The target was the transcriptional regulator NrdR from unclassified Methanomassiliicoccales, or possibly one domain of it.

Target sequence: MAYNKKFQSRSDKYKPTSNDTTRVPMLNLRRINEFKYDIREALDSKQMDPAVKQTLIASVIAKASRQSIVEAKQYVRESQANGMVTKEVSDSICYLLDRYTKFQSQMV

Starting minibinder sequence: SEKEFVELLEKLLDSDDPEEQLIYVDKLIEILENNPSNSISEKFFYDLSDFLEFMKEILEEQQ

Backbone model:
């Protein structure tokens, strides 16, 4: 199977190497209210203890905004493995994290 | 204090008003400063402190 879903004409330009280690995927904080709404909606369709729901959401946002999207996804997958969230919820949160990702330089 | 913290966190996440969000953030930070890691694991305490500091910074820029 070849991955060729999209092939943008890169009228190019430049081309900076995209694997620069100074760029870290982080939560896009300009869209934080949109993210808050979407993640709460993903959890509202489940029977979760309100305390668990709120601390989970806060922890996901904290990790994605202070560490990286990678750390936030790992937390979500660990929460799934511990039985804190279902696979369906875990997949939804990871999708939302990707949708709201912004790459930032961490060495400025 | 855990019940109060969770209630305020729920209000913060439910709120769409940046001024209300800032009030809740300040109260939550105060609770964590007075009772560090006394009710939830140390891992959650660090995550929540980081979240609240970032929310405060963002909200102060919006006012």
């Amino acid at each position: 199977m070849a991955y060729n879903k999209k092939f943008q004409s890169r009228s190019d330009k430049y081309k900076p190497t995209s694997n620069d280690t100074t760029r870290v995927p982080m939560l896009n904080l300009r869209r934080i209210n949109e993210f808050k709404y979407d993640i709460r909606e993903a959890l509202d369709s489940k029977q979760m203890d309100p305390a668990v729901k709120q601390t989970l959401i806060a922890s996901v946002i904290a990790k994605a905004s202070r560490q990286s999207i990678v750390e936030a996804k790992q937390y979500v997958r660990e929460s799934q493995a511990n039985g804190m969230v279902t696979k369906e919820v875990s997949d939804s949160i990871c999708y939302l994290l990707d949708r709201y990702t912004k790459f930032q330089s961490q060495m400025v | 204090s855990e019940k109060e913290f969770v209630e305020l966190l729920e209000k913060l996440l439910d709120s769409d008003d940046p001024e209300e969000q800032l009030i809740y953030v300040d109260k939550l930070i105060e609770i964590l400063e007075n009772n560090p890691s006394n009710s939830i694991s140390e891992k959650f305490f660090y995550d929540l402190s980081d979240f609240l500091e970032f929310m405060k910074e963002i909200l102060e820029e919006q006012q």

All structures and effects described here were predicted by computation, and no binding was measured.

## Round 1: P18I

P18 lay in the binder's second helix, and the starting design had no reliable placement on the target. It would seem from the prediction that P18I left affinity higher, and the edit was kept. I18 made no consistent target contact, so any benefit was probably indirect, perhaps through a steadier helix.

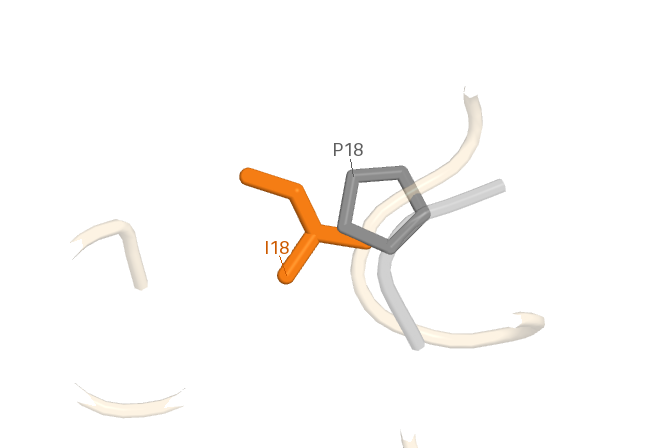
P18I, with no target residue near enough to draw; close-ups show old side chains in gray, new ones in orange and target residues in blue. Throughout, dashed lines are the polar contacts of just the one model drawn; the text follows the consensus of the predictions, so the two can differ.

## Round 2: I58Y

I58, in the binder's third helix, rested against target L29. For the I58Y variant, predicted affinity rose, and the edit was retained. Tyrosine reached both L29 and I32 of the target and hydrogen-bonded to the L29 backbone. Its ring and hydroxyl plausibly suited a hydrophobic patch beside an accessible loop backbone.

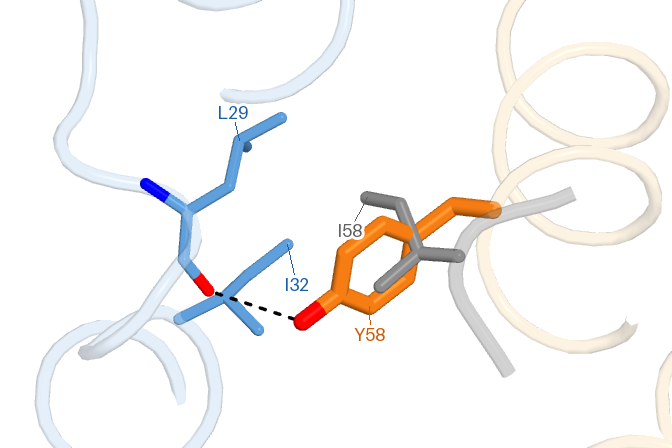
I58Y with target L29 and I32.

## Round 3: L9G/E10L/L48F

In the binder's first helix, L9 and E10 touched target Q54, and E10 formed a salt bridge with target R40; third-helix L48 met target T55. Together, the edits decreased predicted affinity and were discarded. On the target, G9 only grazed Q54, L10 met P50, K53 and Q54, and F48 met Q54 and A58. The lost salt bridge or a helix-loosening glycine may have outweighed the new packing.

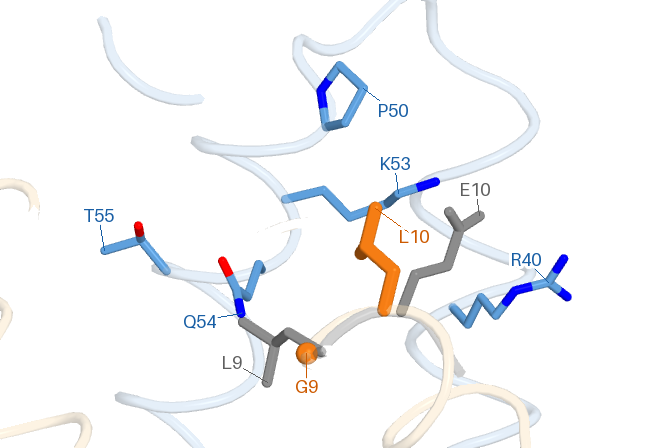
E10L and L9G with target R40, P50, K53, Q54 and T55.

## Round 4: L13Q

L13, in the binder's first helix, lay against target Q54 and I57. Predicted binding by the L13Q variant trailed far behind that of the best design so far, and leucine stayed. The variant could not be placed with confidence, suggesting that a polar amide was a poor substitute for hydrocarbon beside target I57.

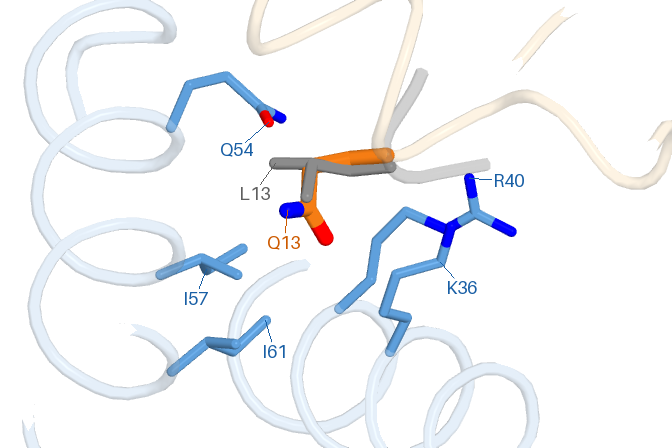
L13Q with target K36, R40, Q54, I57 and I61.

## Round 5: D14E/E53D

D14, in the binder's first helix, formed a salt bridge with target R40, while third-helix E53 had no regular partner. Following D14E/E53D, computed affinity increased greatly, and both edits were carried forward. E14 lay against R40 without the salt bridge, D53 brushed target R66, and binder F51 gained contact with target A62. The binder may have settled more favorably, but these modest changes did not explain so large a gain.

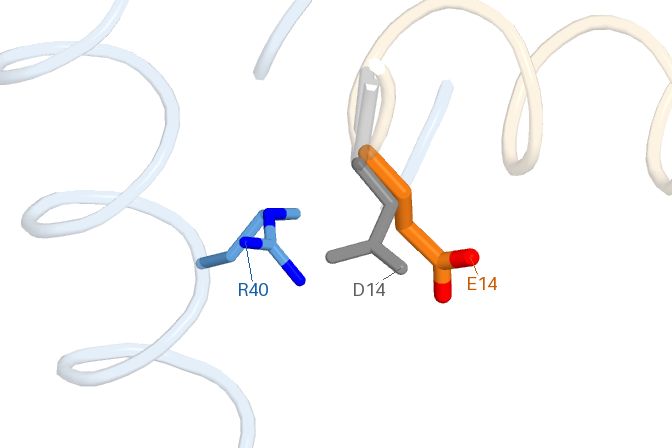
D14E with target R40.

## Round 6: L9I

Binder L9 was in contact with target Q54. The L9I variant's modelled grip was much looser than before, and it was set aside. I9 touched target Q54 and A58, but binder V6, D47 and L48 lost their respective contacts with target P50, S59 and T55. Branching close to the backbone may have shifted the helices, suggesting that shape mattered here as well as hydrophobicity.

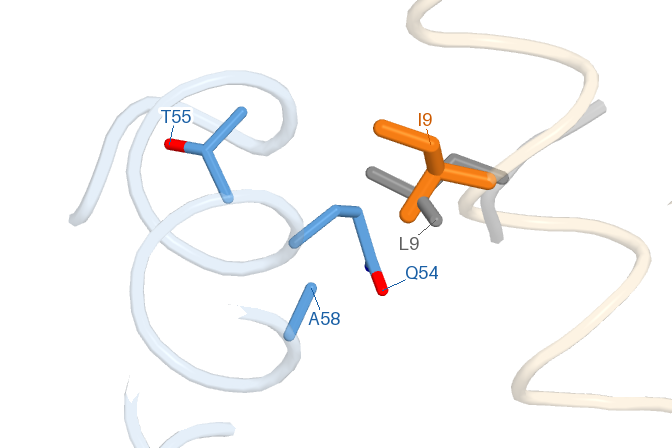
L9I with target Q54, T55 and A58.

## Round 7: Q21E/F44E

Q21, in the binder's second helix, hydrogen-bonded to target K36, and third-helix F44 lay on target T55 and M84. The pair appeared to leave predicted affinity higher and was adopted. E21 formed a salt bridge with K36, whereas E44 scarcely reached T55. The charge pairing may have compensated for lost aromatic packing and for binder K43 approaching the like-charged target K63, although neither edit was tested alone.

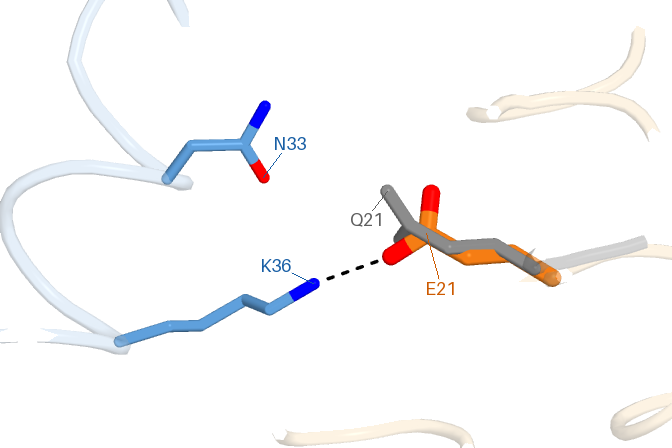
Q21E with target N33 and K36.

## Round 8: E10K/Y46A/D50E

Binder E10 touched target Q54, Y46 had no stable contact, and third-helix D50 held target R66 through a salt bridge and a backbone hydrogen bond. For the E10K/Y46A/D50E variant, predicted affinity rose, and all three edits were kept. K10 still touched Q54, and A46 remained unengaged. E50 exchanged R66 for packing on target A62 and a hydrogen bond to target Q67, while binder L9 regained target T55. Glutamate's longer reach may have helped, but credit could not be apportioned.

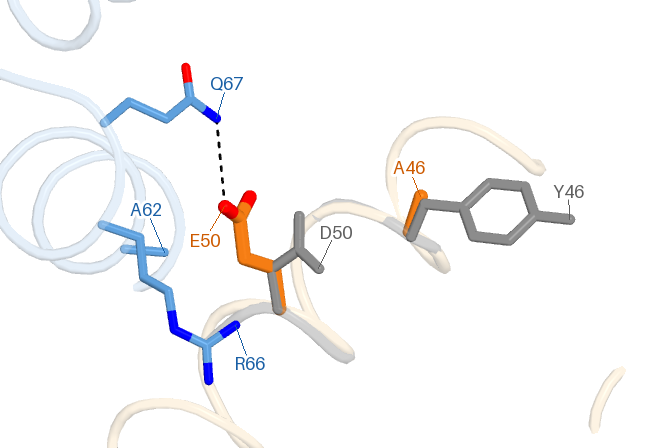
D50E and Y46A with target A62, R66 and Q67.

## Round 9: I31M/F45P

Neither I31, in the binder's second helix, nor F45, in its third, consistently touched the target. The I31M/F45P change sharply decreased predicted affinity and was rejected. The new residues also lacked steady contacts, yet binder E50 lost target A62 and Q67. Proline, which cannot donate a backbone hydrogen bond, may have distorted the third helix.

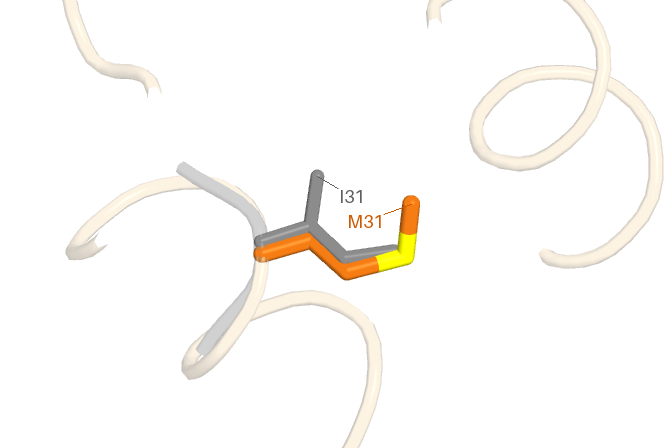
I31M, with no target residue near enough to draw.

## Round 10: F51V/D53E

F51, in the binder's third helix, covered target A58, I61 and A62, while D53 skimmed target R66. Predicted binding by F51V/D53E fell far short of the best design so far, and neither edit was kept. No dependable pose emerged. Valine was probably too small to cover the hydrophobic patch, although D53E also reversed part of round 5 and may have contributed.

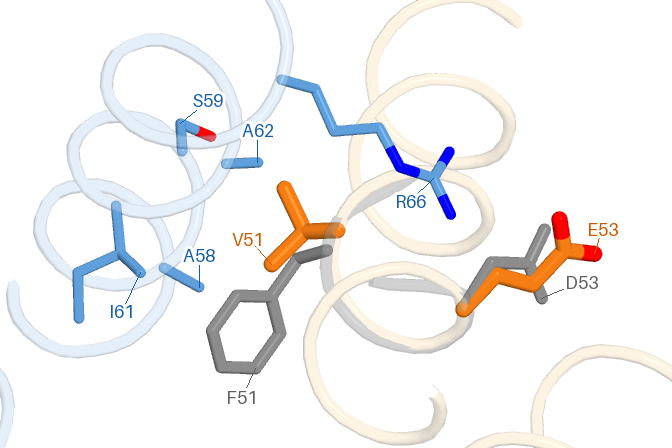
F51V and D53E, overlaid on the earlier design's pose, with target A58, S59, I61, A62 and R66.

## Round 11: L13I

Binder L13 contacted target Q54 and I57 and made a backbone hydrogen bond with target R40. Following L13I, computed affinity was roughly maintained, and the edit was not adopted. I13 packed against all three residues, though without the hydrogen bond. Together with round 4, this suggested that hydrophobic character mattered more here than exact branching.

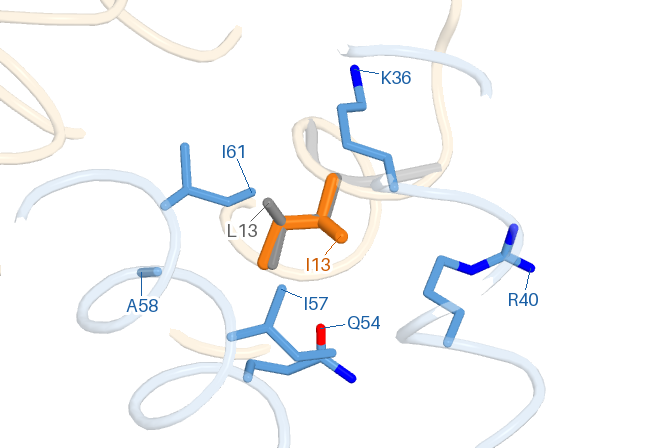
L13I with target K36, R40, Q54, I57, A58 and I61.

## Round 12: L12V/F51Q/Y58T

L12, in the binder's first helix, grazed target K36; F51 covered target A58, I61 and A62; and Y58 engaged target L29 and I32. The triple variant's predicted grip was far looser than before, and it was dropped. Its position on the target was uncertain. Replacing two aromatic rings with smaller polar groups probably removed much hydrophobic packing, though no single edit could be blamed.

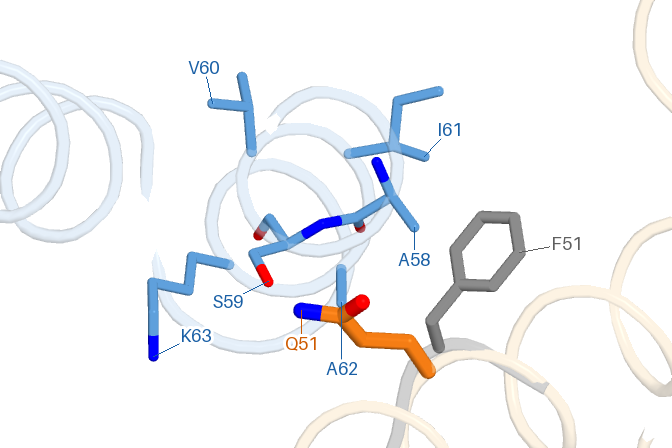
F51Q, overlaid on the earlier design's pose, with target A58, S59, V60, I61, A62 and K63.

## Round 13: L9E

Binder L9 now nestled against target Q54, T55 and A58. It would seem from the model that L9E left affinity far lower, so leucine was retained. No convincing complex was obtained, presumably because burying a carboxylate against these uncharged residues cost hydration without offering a salt bridge.

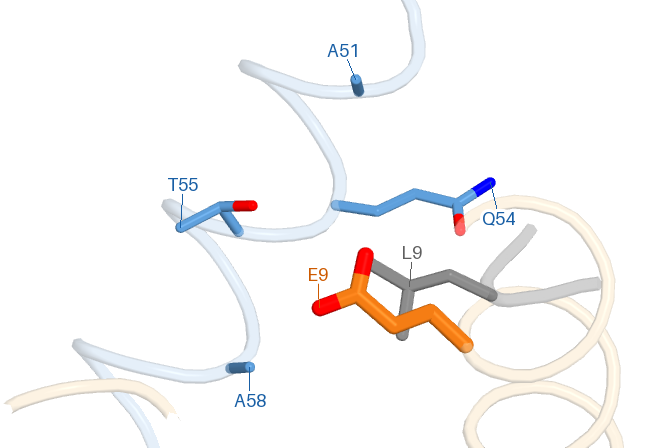
L9E with target A51, Q54, T55 and A58.

## Round 14: L48A

Binder L48 leaned on target T55. For the L48A variant, predicted affinity fell, and the edit was discarded. Alanine made no lasting contact, and the salt bridge between binder D47 and target K63 disappeared. Leucine probably both reached the target and helped position its own helix.

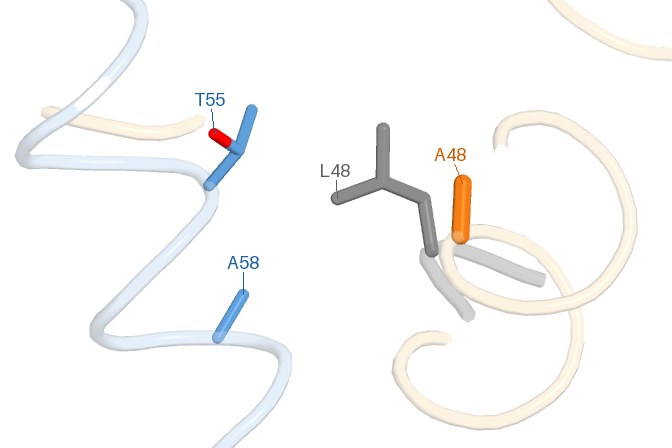
L48A with target T55 and A58.

## Round 15: E44K/F51W

Binder E44 had no persistent contact, while F51 sat on target A58, I61 and A62. The E44K/F51W change greatly decreased modelled affinity and was not kept. K44 brushed target T55, S59 and Y75, and W51 added target R66 to the existing contacts. However, binder L48 moved from target T55 to A58, and binder E50 lost target A62 and Q67. The larger ring may have displaced the helix, or the added positive charge may have been unfavorable.

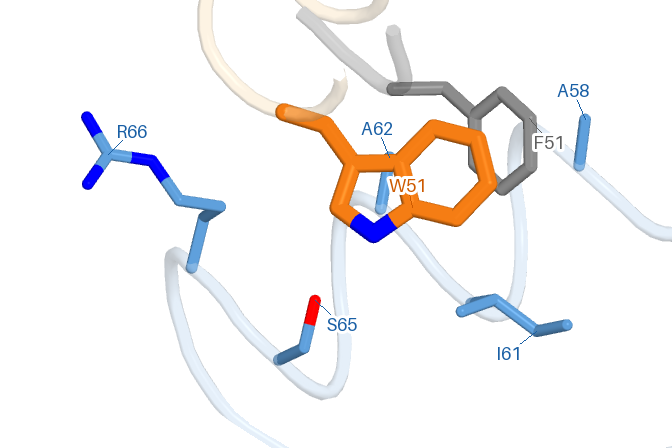
F51W with target A58, I61, A62, S65 and R66.

## Round 16: L13I/F54Y

Binder L13 engaged target R40, Q54 and I57, while third-helix F54 was surrounded by target L29, I32, I61, S65 and R66. Predicted binding by L13I/F54Y lagged far behind the best design so far, and the pair was rejected. No trustworthy pose was found. Because L13I alone had been about neutral, F54Y was the likely cause, its hydroxyl perhaps crowding the site or being buried without a partner.

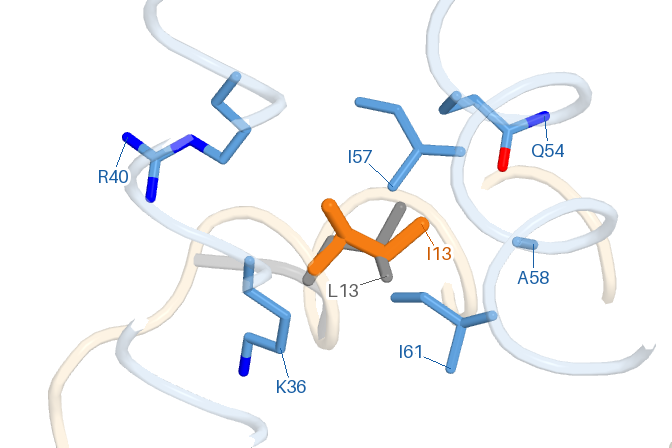
L13I with target K36, R40, Q54, I57, A58 and I61.

## Round 17: Y58L

Binder Y58 lay on target L29 and I32 and hydrogen-bonded to the L29 backbone. Following Y58L, predicted affinity decreased, and tyrosine stayed. Leucine preserved both packing contacts but lost the hydrogen bond, and binder E50 lost target A62 and Q67. As in round 2, tyrosine outperformed an aliphatic residue, plausibly through that polar anchor.

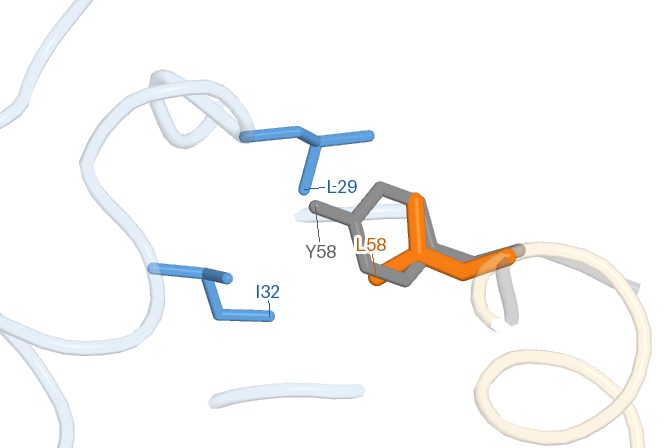
Y58L with target L29 and I32.

## The resulting design

The best design overall came from round 8 and carried E10K/D14E/P18I/Q21E/F44E/Y46A/D50E/E53D/I58Y. It had a confidently modelled interface and was predicted to bind far better than the starting design.

Final sequence: SEKEFVELLKKLLESDDIEEELIYVDKLIEILENNPSNSISEKEFADLSEFLDFMKEYLEEQQ

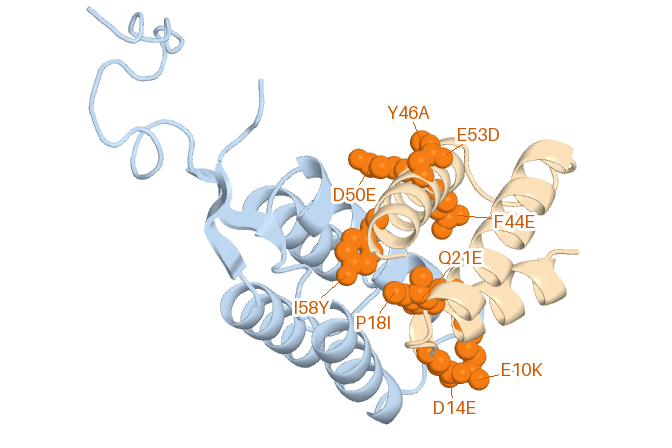
The final complex, with the target pale blue, the binder pale orange and side chains that differ from the start as orange spheres.

The predictions favored a closely fitted hydrophobic face built from the binder's first and third helices. The first supplied leucine at 9, against target Q54, T55 and A58, and leucine or isoleucine at 13, beside target I57. The third supplied leucine at 48 on target T55, phenylalanines at 51 and 54 around target I61, and tyrosine at 58 to bond with the target L29 backbone.

Around this face, the favored design paired binder E21, D47 and E57 with target K36, K63 and R66, respectively, and binder E50 with target Q67, though none of these pairings was tested in isolation. The predictions argued against polar residues at binder positions 9 and 13, isoleucine at 9, alanine at 48 and aliphatic residues at 58. Less directly, from combined edits, they discouraged replacing either F51 or F54, or placing proline within the third helix.